Student: The target is the mRNA interferase YoeB from Candidatus Daviesbacteria: MKPMRPKQILYTSHFLRQIKKIPGEEKKLLGKFEKIFRQDCFDCRLKTHKLSGKLDGFWACSVSYKTRILFEVGKDNVVTLNDIGSHDIYK

The starting binder is this nanobody, numbered sequentially along its chain: EVQLVESGGGLVQPGGSLTLSCAASGFTFSIYNMAWYRQAPGKKRELVAFITNRDNTLYMDSVKGRFTISRDNAKNSVYLQMNSLRAEDTAVYYCAAHLMILDPDSWGQGTLVTVSS

Here is the predicted structure of the unmutated complex.
């Protein structure tokens, strides 16, 4: 994938509610994740991959072994973060 | 140069109200999330209210229903309306700018709010 710097990053209400539940240890990893993601949401360190099936059109990336983020890329490189959590985000 | 300048702090009686303002410059305000933090004497700085670049809001539990964060992109400003103030709201209040969510990119110098009889 070519590098992609998000022009703007948006957050759903659901994402904002879920991020409050993330444990303190994972929040440190999320801080490191943010620095990478804001420069290139397809950076190989994030293990970003496209989803299929009922999640077609979405991407998933890794904050840590335990924590994933579900996002979509819209027009003009506007990126929307839809969900954060464990493997439950794939349902 | 990024600047965040808070104003509106002061002395108020319990049950009173104040409006804090933060004027921002030196960055593209409309793509940043904005926040108010506070730090009481002897305590760690804590997030009070957060507003995304699309006006979604989050509040700490102790201020929910009493405080309202808002922003005006035309004026590059963020506000905190504080109602039903309590002694425990006494703190220095800081404006912060966040490109993402957890780590602020910039801080203001702070404005003191004192709630006492």
């Amino acid at each position: 994938m070519k590098p992609m710097r998000p022009k703007q990053i948006l957050y759903t209400s659901h994402f904002l509610r879920q991020i409050k539940k993330i444990p303190g240890e994972e929040k440190k990893l999320l801080g490191k994740f943010e620095k990478i993601f804001r420069q290139d949401c397809f950076d190989c360190r994030l293990k970003t991959h496209k989803l299929s099936g009922k999640l077609d059109g979405f991407w998933a990336c890794s904050v840590s072994y335990k924590t994933r983020i579900l996002f979509e890329v819209g027009k003009d490189n506007v990126v929307t973060l839809n969900d954060i959590g464990s493997h439950d985000i794939y349902k | 140069e990024v600047q965040l300048v808070e104003s509106g702090g002061g002395l108020v009686q319990p049950g009173g109200s104040l409006t804090l303002s933060c004027a921002a410059s030196g960055f593209t305000f409309s793509i940043y999330n904005m926040a108010w933090y506070r730090q009481a004497p002897g305590k760690k700085r804590e997030l009070v209210a957060f507003i995304t670049n699309r006006d979604n809001t989050l509040y700490m539990d102790s201020v929910k229903g009493r405080f309202t964060i808002s922003r005006d992109n035309a004026k590059n400003s963020v506000y905190l309306q504080m109602n039903s103030l309590r002694a425990e709201d006494t703190a220095v209040y800081y404006c912060a700018a966040h490109l993402m969510i957890l780590d602020p990119d910039s801080w203001g110098q702070g404005t003191l709010v004192t709630v006492s009889s």

Tutor: Every structure and every effect on binding here is a computed prediction, not a measurement.

Student: Would M to G at position 100 strengthen how the binder grips the target?

Tutor: No, it greatly weakens the predicted grip. In the starting design, our baseline, M100 in CDR3 lies against the target's I9, E34 and F37. With glycine, the binder cannot be placed reliably. Removing the side chain probably leaves a largely hydrophobic patch uncovered, and may loosen the loop too.

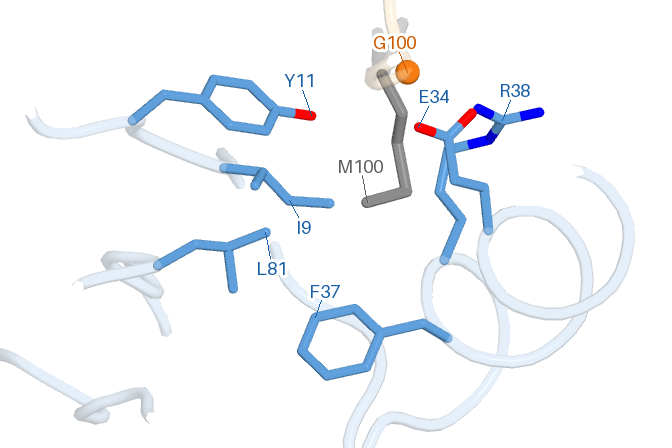
M to G at position 100, with the old residue in gray, the new in orange, and target residues including I9, E34 and F37 in blue. The close-ups each come from a single predicted structure, whose polar contacts are dashed; some don't hold up in repeat predictions, and the text doesn't count them.

Student: If I to W at position 101 were made, would binding suffer?

Tutor: Yes, predicted binding would suffer badly. I101, also in CDR3, nestles against the target's Y11, F15 and I19, while its backbone hydrogen bonds to target E34. The tryptophan variant yields no trustworthy complex, which suggests that its double ring is too large for this spot.

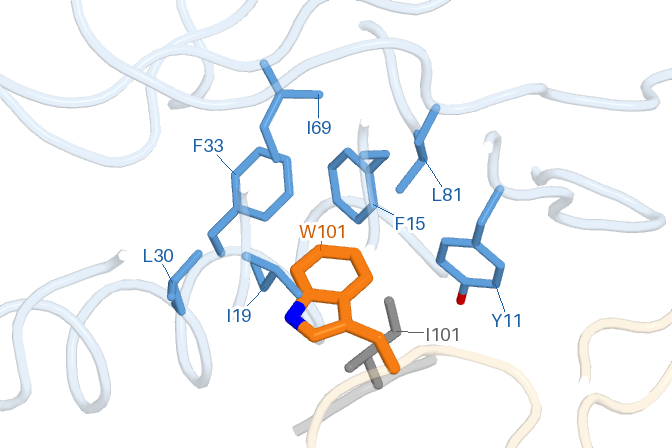
I to W at position 101, with target residues including Y11, F15 and I19.

Student: Does the variant with N to L at position 53 bind less or more avidly than the baseline?

Tutor: About equally avidly, as modelled, so N53 stays. This CDR2 asparagine hydrogen bonds to the backbone of target I9, whereas leucine rests against target L10. The nonpolar contact may roughly repay the lost bond.

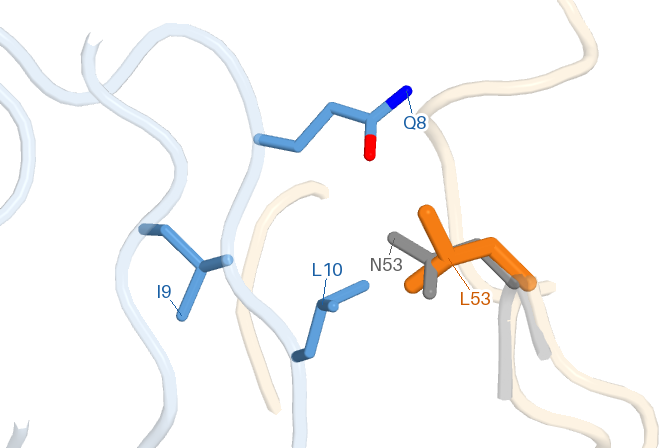
N to L at position 53, beside target Q8, I9 and L10.

Student: How would you classify L to F at position 102: enhancing, neutral or detrimental?

Tutor: Enhancing for predicted affinity, and it becomes the baseline. L102 in CDR3 touches the target's K27, L30 and E34. Phenylalanine exchanges K27 for I19 and keeps the backbone hydrogen bond to E34. Elsewhere, binder L58 reaches target K20, and the backbone of binder D103 bonds to target E34. The larger ring plausibly fills the hydrophobic space between these helical residues better.

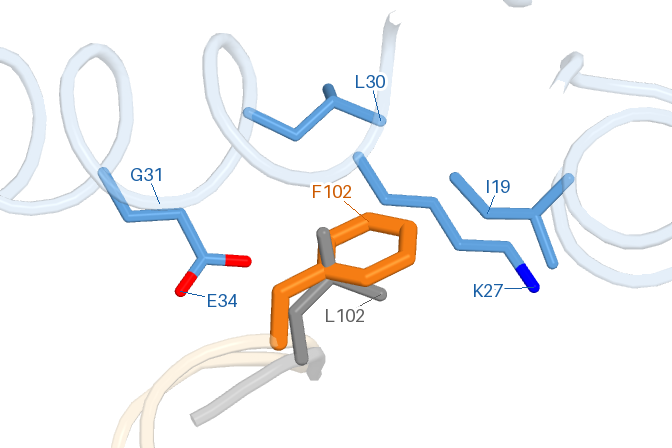
L to F at position 102, with target I19, K27, L30 and E34.

Student: Would you keep or drop T to G at position 52?

Tutor: Drop it; computed binding suffers greatly. T52 in CDR2 leans on target L16, while glycine makes no lasting contact. Binder N33, F50 and N56 pick up contacts around target Y11 and L16, but binder N53 loses its hydrogen bond to target I9. The threonine may help keep the loop seated.

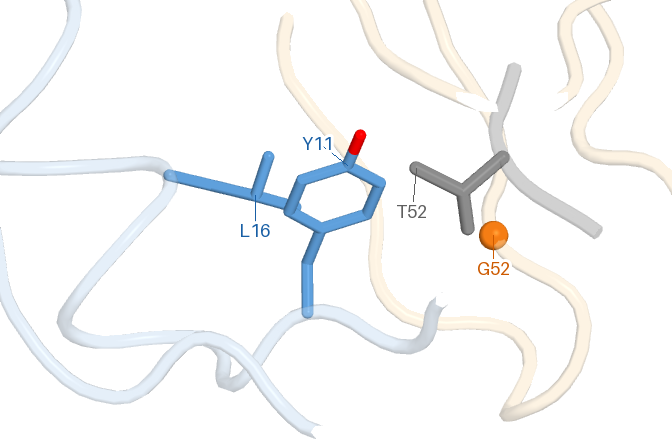
T to G at position 52, near target Y11 and L16.

Student: Would M to F at position 100 strengthen the grip?

Tutor: No, the predicted grip is far weaker. Methionine's fit against target I9, E34 and F37 gives way to a complex too uncertain to interpret. Since glycine also fares badly, I infer that this site needs a hydrophobic chain that can bend to fit, as a rigid ring cannot.

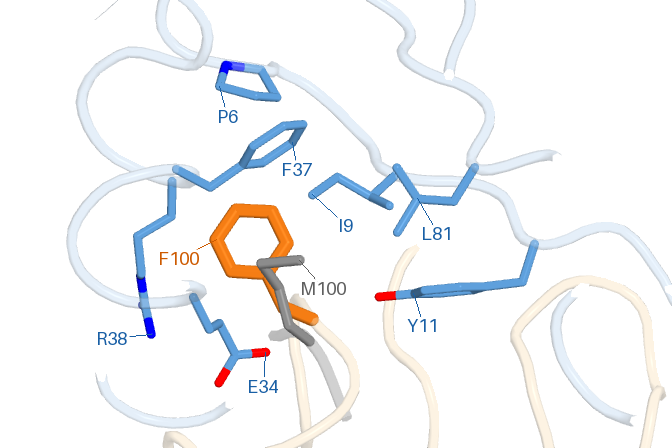
M to F at position 100, among target residues including I9, E34 and F37.

Student: With I to L at position 101, would binding suffer?

Tutor: Yes, it is predicted to suffer. Leucine preserves isoleucine's contacts with target Y11 and F15 and the backbone bond to target E34, so the local contacts don't explain the decline. Binder T52 does come away from target L16, which may reflect a small shift in seating.

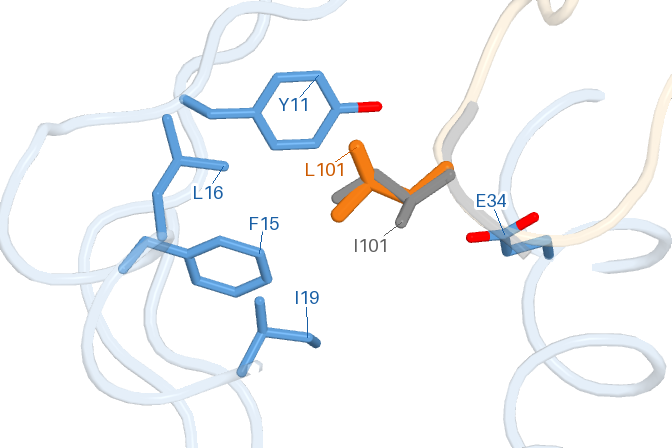
I to L at position 101, with target Y11, F15, L16 and E34.

Student: And does I to N at position 101 make it bind less or more avidly?

Tutor: Far less avidly, by prediction. Isoleucine sits against the aromatic rings of target Y11 and F15, but no dependable arrangement emerges for asparagine. Its size is similar, so the likely trouble is burying a polar amide against a nonpolar surface.

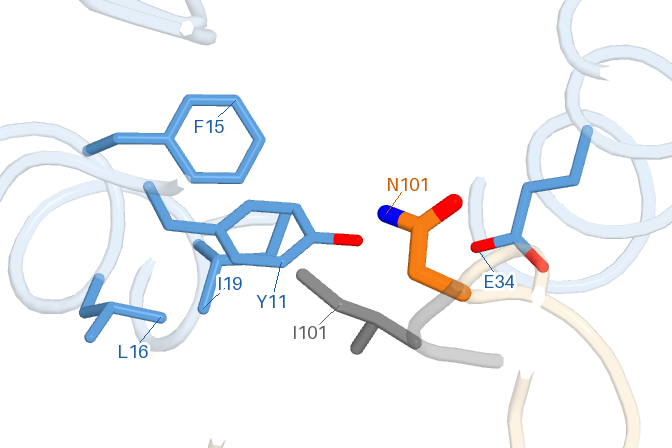
I to N at position 101, laid onto the earlier design's pose, with target Y11, F15 and I19.

Student: Is N to L at position 56 enhancing, neutral or detrimental?

Tutor: Enhancing in the predictions, and it joins F102 in the baseline. N56 in CDR2 touches target L16, and leucine touches both L16 and S13 on that helix. A nonpolar side chain is probably a better partner for the target's leucine, and it sheds water more easily than an amide.

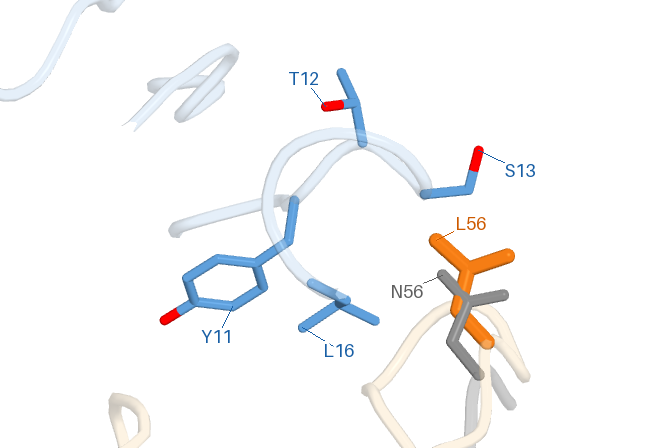
N to L at position 56, beside target S13 and L16.

Student: On this new baseline, would you keep or drop I to L at position 101?

Tutor: Either way; modelled binding hardly shifts, and I101 stays. Leucine retains target Y11 and F15, trades I19 for L16, and adds a backbone hydrogen bond to Y11 alongside the one to E34. Binder L58 loses touch with target K20. The same mutation is harmful on the previous baseline, so its cost appears to depend on the surrounding residues.

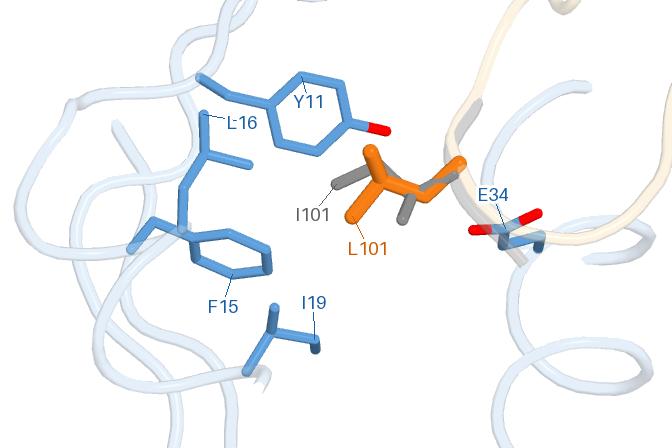
I to L at position 101, with target Y11, F15, L16, I19 and E34.

Student: Would L to M at position 99 tighten the grip?

Tutor: No, predicted binding stays roughly where it is, and L99 remains. Both side chains lie against target R38 from this CDR3 position, and they seem to cover it about equally well.

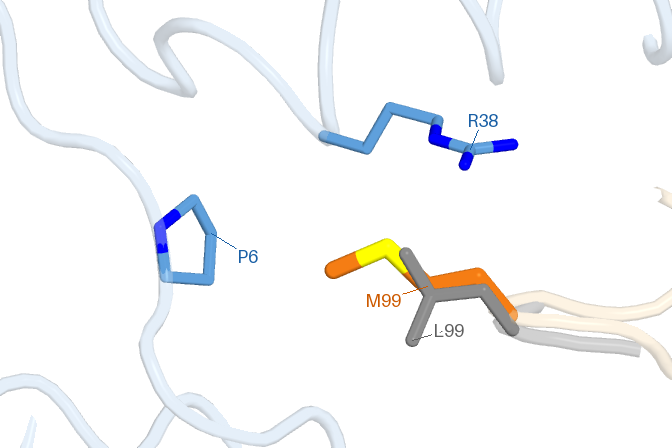
L to M at position 99, near target P6 and R38.

Student: If F to W at position 102 were made, would binding suffer?

Tutor: No, predicted binding would actually improve, so W102 enters the baseline. Tryptophan keeps the contacts with target I19, L30 and E34, including the backbone bond, and extends to I84 on a target strand. Binder L58 also gains target I19. There are apparent costs, as binder I101 loses target F15 and binder D103 comes close to the similarly negative target E34. Fuller packing by the larger ring presumably outweighs them.

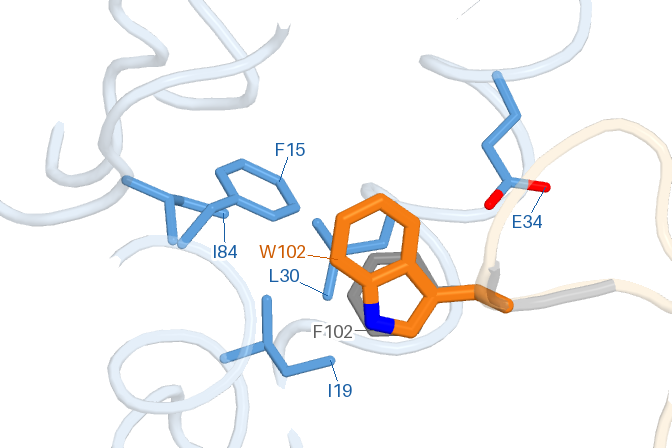
F to W at position 102, with target I19, L30, E34 and I84.

Student: Does the variant with T to Y at position 52 bind less or more avidly?

Tutor: Much less avidly, as computed. Tyrosine touches target Y11 and L16, just as threonine does in this baseline, but its neighbours change. Binder N53 loses its bond to target I9, and binder R54 and L58 come off target L10 and L16, respectively. New contacts from binder N53 to target L10 and binder I101 to target F15 don't compensate. The bulky ring may push CDR2 out of place.

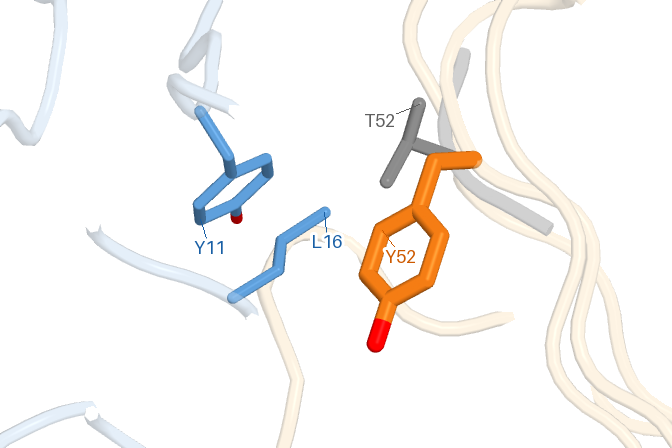
T to Y at position 52, near target Y11 and L16.

Student: How would you classify the effect of S to T at position 30?

Tutor: Neutral for predicted affinity, so S30 stays. This CDR1 serine only grazes target Q8. With threonine, the backbone hydrogen bonds to Q8, but a bond at the rim competes with water and may add little.

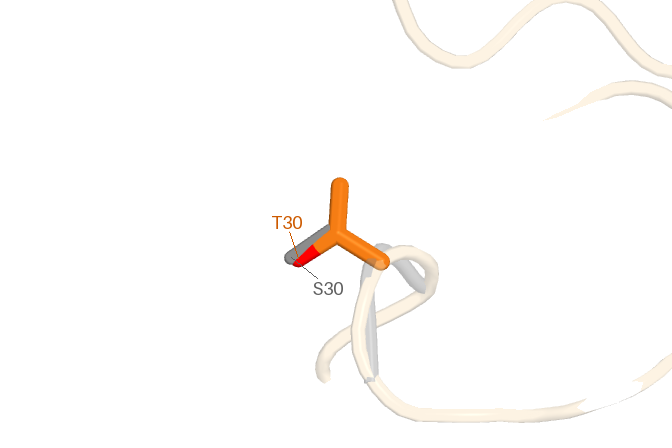
S to T at position 30, with no target residue close enough to be drawn.

Student: Would you keep or drop L to K at position 58?

Tutor: Drop it; binding is expected to suffer severely. L58 in CDR2 covers target L16 and I19, and the lysine variant finds no convincing placement. A charge probably sits poorly on that hydrophobic patch, and nearby target K20 may repel it.

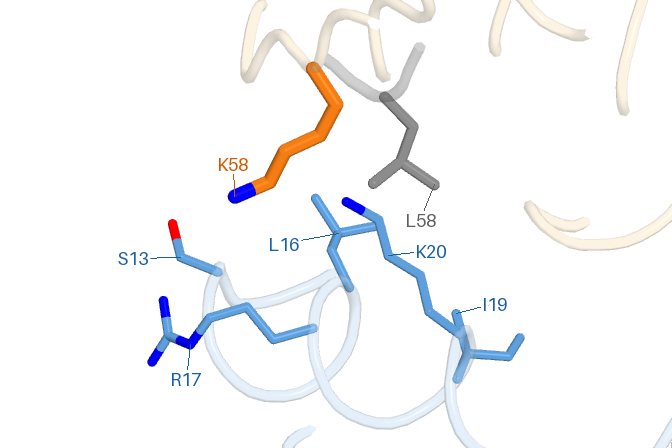
L to K at position 58, with target L16, R17, I19 and K20.

Student: Would R to K at position 54 strengthen the grip?

Tutor: No, the modelled grip is about the same, and R54 is retained. Either long, positive side chain lies along target L10 from CDR2. A salt bridge also appears between binder D103 and target K35, without evident benefit.

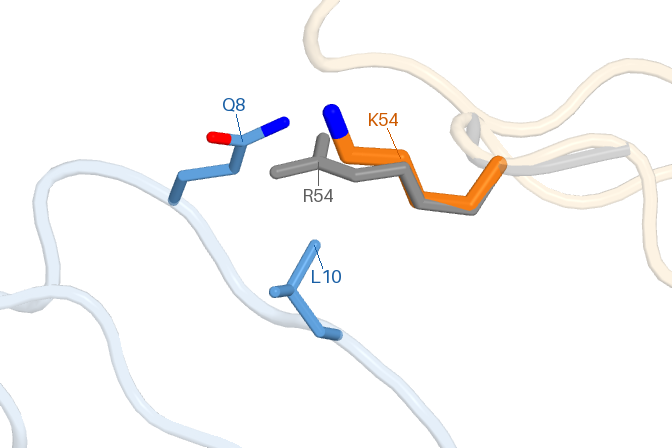
R to K at position 54, beside target Q8 and L10.

Student: Would binding suffer from L to M at position 56?

Tutor: No, it is predicted to hold steady, and the baseline keeps L56. Methionine preserves the contacts with target S13 and L16 and adds T12. Binder D103 pairs with target K35 in this round too, while binder L58 loses target I19. Either nonpolar side chain seems adequate.

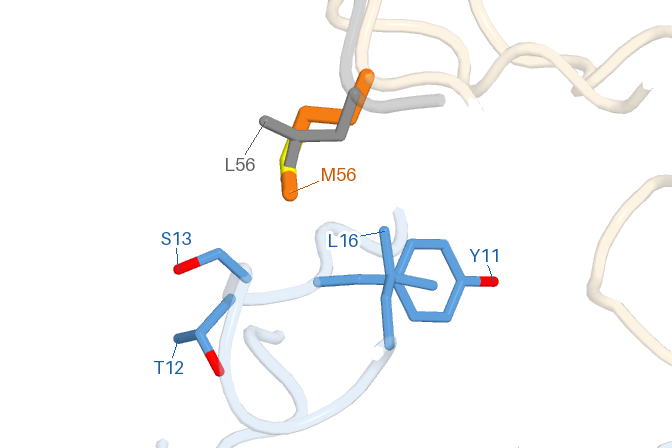
L to M at position 56, with target T12, S13 and L16.

Student: With L to W at position 58, does it bind less or more avidly than the baseline?

Tutor: Far less avidly, in the prediction. Tryptophan gives up leucine's hold on target L16 and I19 and lies against K20 instead. Binder T52 loses target Y11, although binder D103 gains the salt bridge to target K35. The ring seems too large to settle where leucine does.

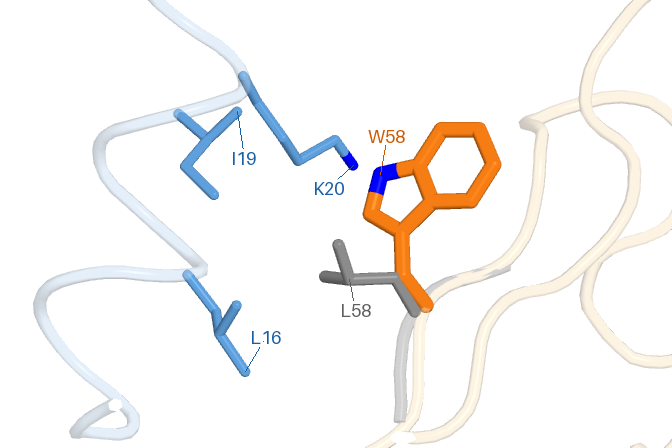
L to W at position 58, with target L16, I19 and K20.

Student: Which design comes out best overall?

Tutor: The one carrying N to L at position 56 and L to W at position 102, reached by way of F. Its modelled interface is confident, and it is predicted to bind far better than the start: EVQLVESGGGLVQPGGSLTLSCAASGFTFSIYNMAWYRQAPGKKRELVAFITNRDLTLYMDSVKGRFTISRDNAKNSVYLQMNSLRAEDTAVYYCAAHLMIWDPDSWGQGTLVTVSS

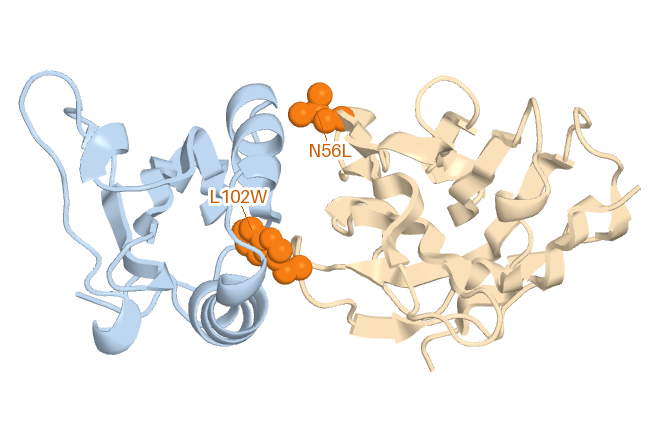
The whole final complex, with the target in pale blue, the binder in pale orange, and side chains that differ from the start as orange spheres.

Student: So what does this target want from a binder?

Tutor: The predictions favor well-fitted hydrophobic side chains in CDR3 and CDR2. In CDR3, that means flexible M100 against target I9 and F37, I101 against target Y11, and a large aromatic at 102, preferably tryptophan, reaching target I19, L30 and I84. The loop's backbone hydrogen bonds to target E34 accompany that packing. In CDR2, they favor compact T52, leucine or methionine at 56, and L58, all gathered around target L16.

Binder positions 30, 53, 54 and 99 tolerate the mutations tried, and an extra hydrogen bond or salt bridge does not by itself signal better predicted binding. The predictions argue against glycine at 52 or 100, asparagine at 101, lysine at 58, and the aromatic rings tried at all four. Of the positions tested with a ring, only 102 rewards it.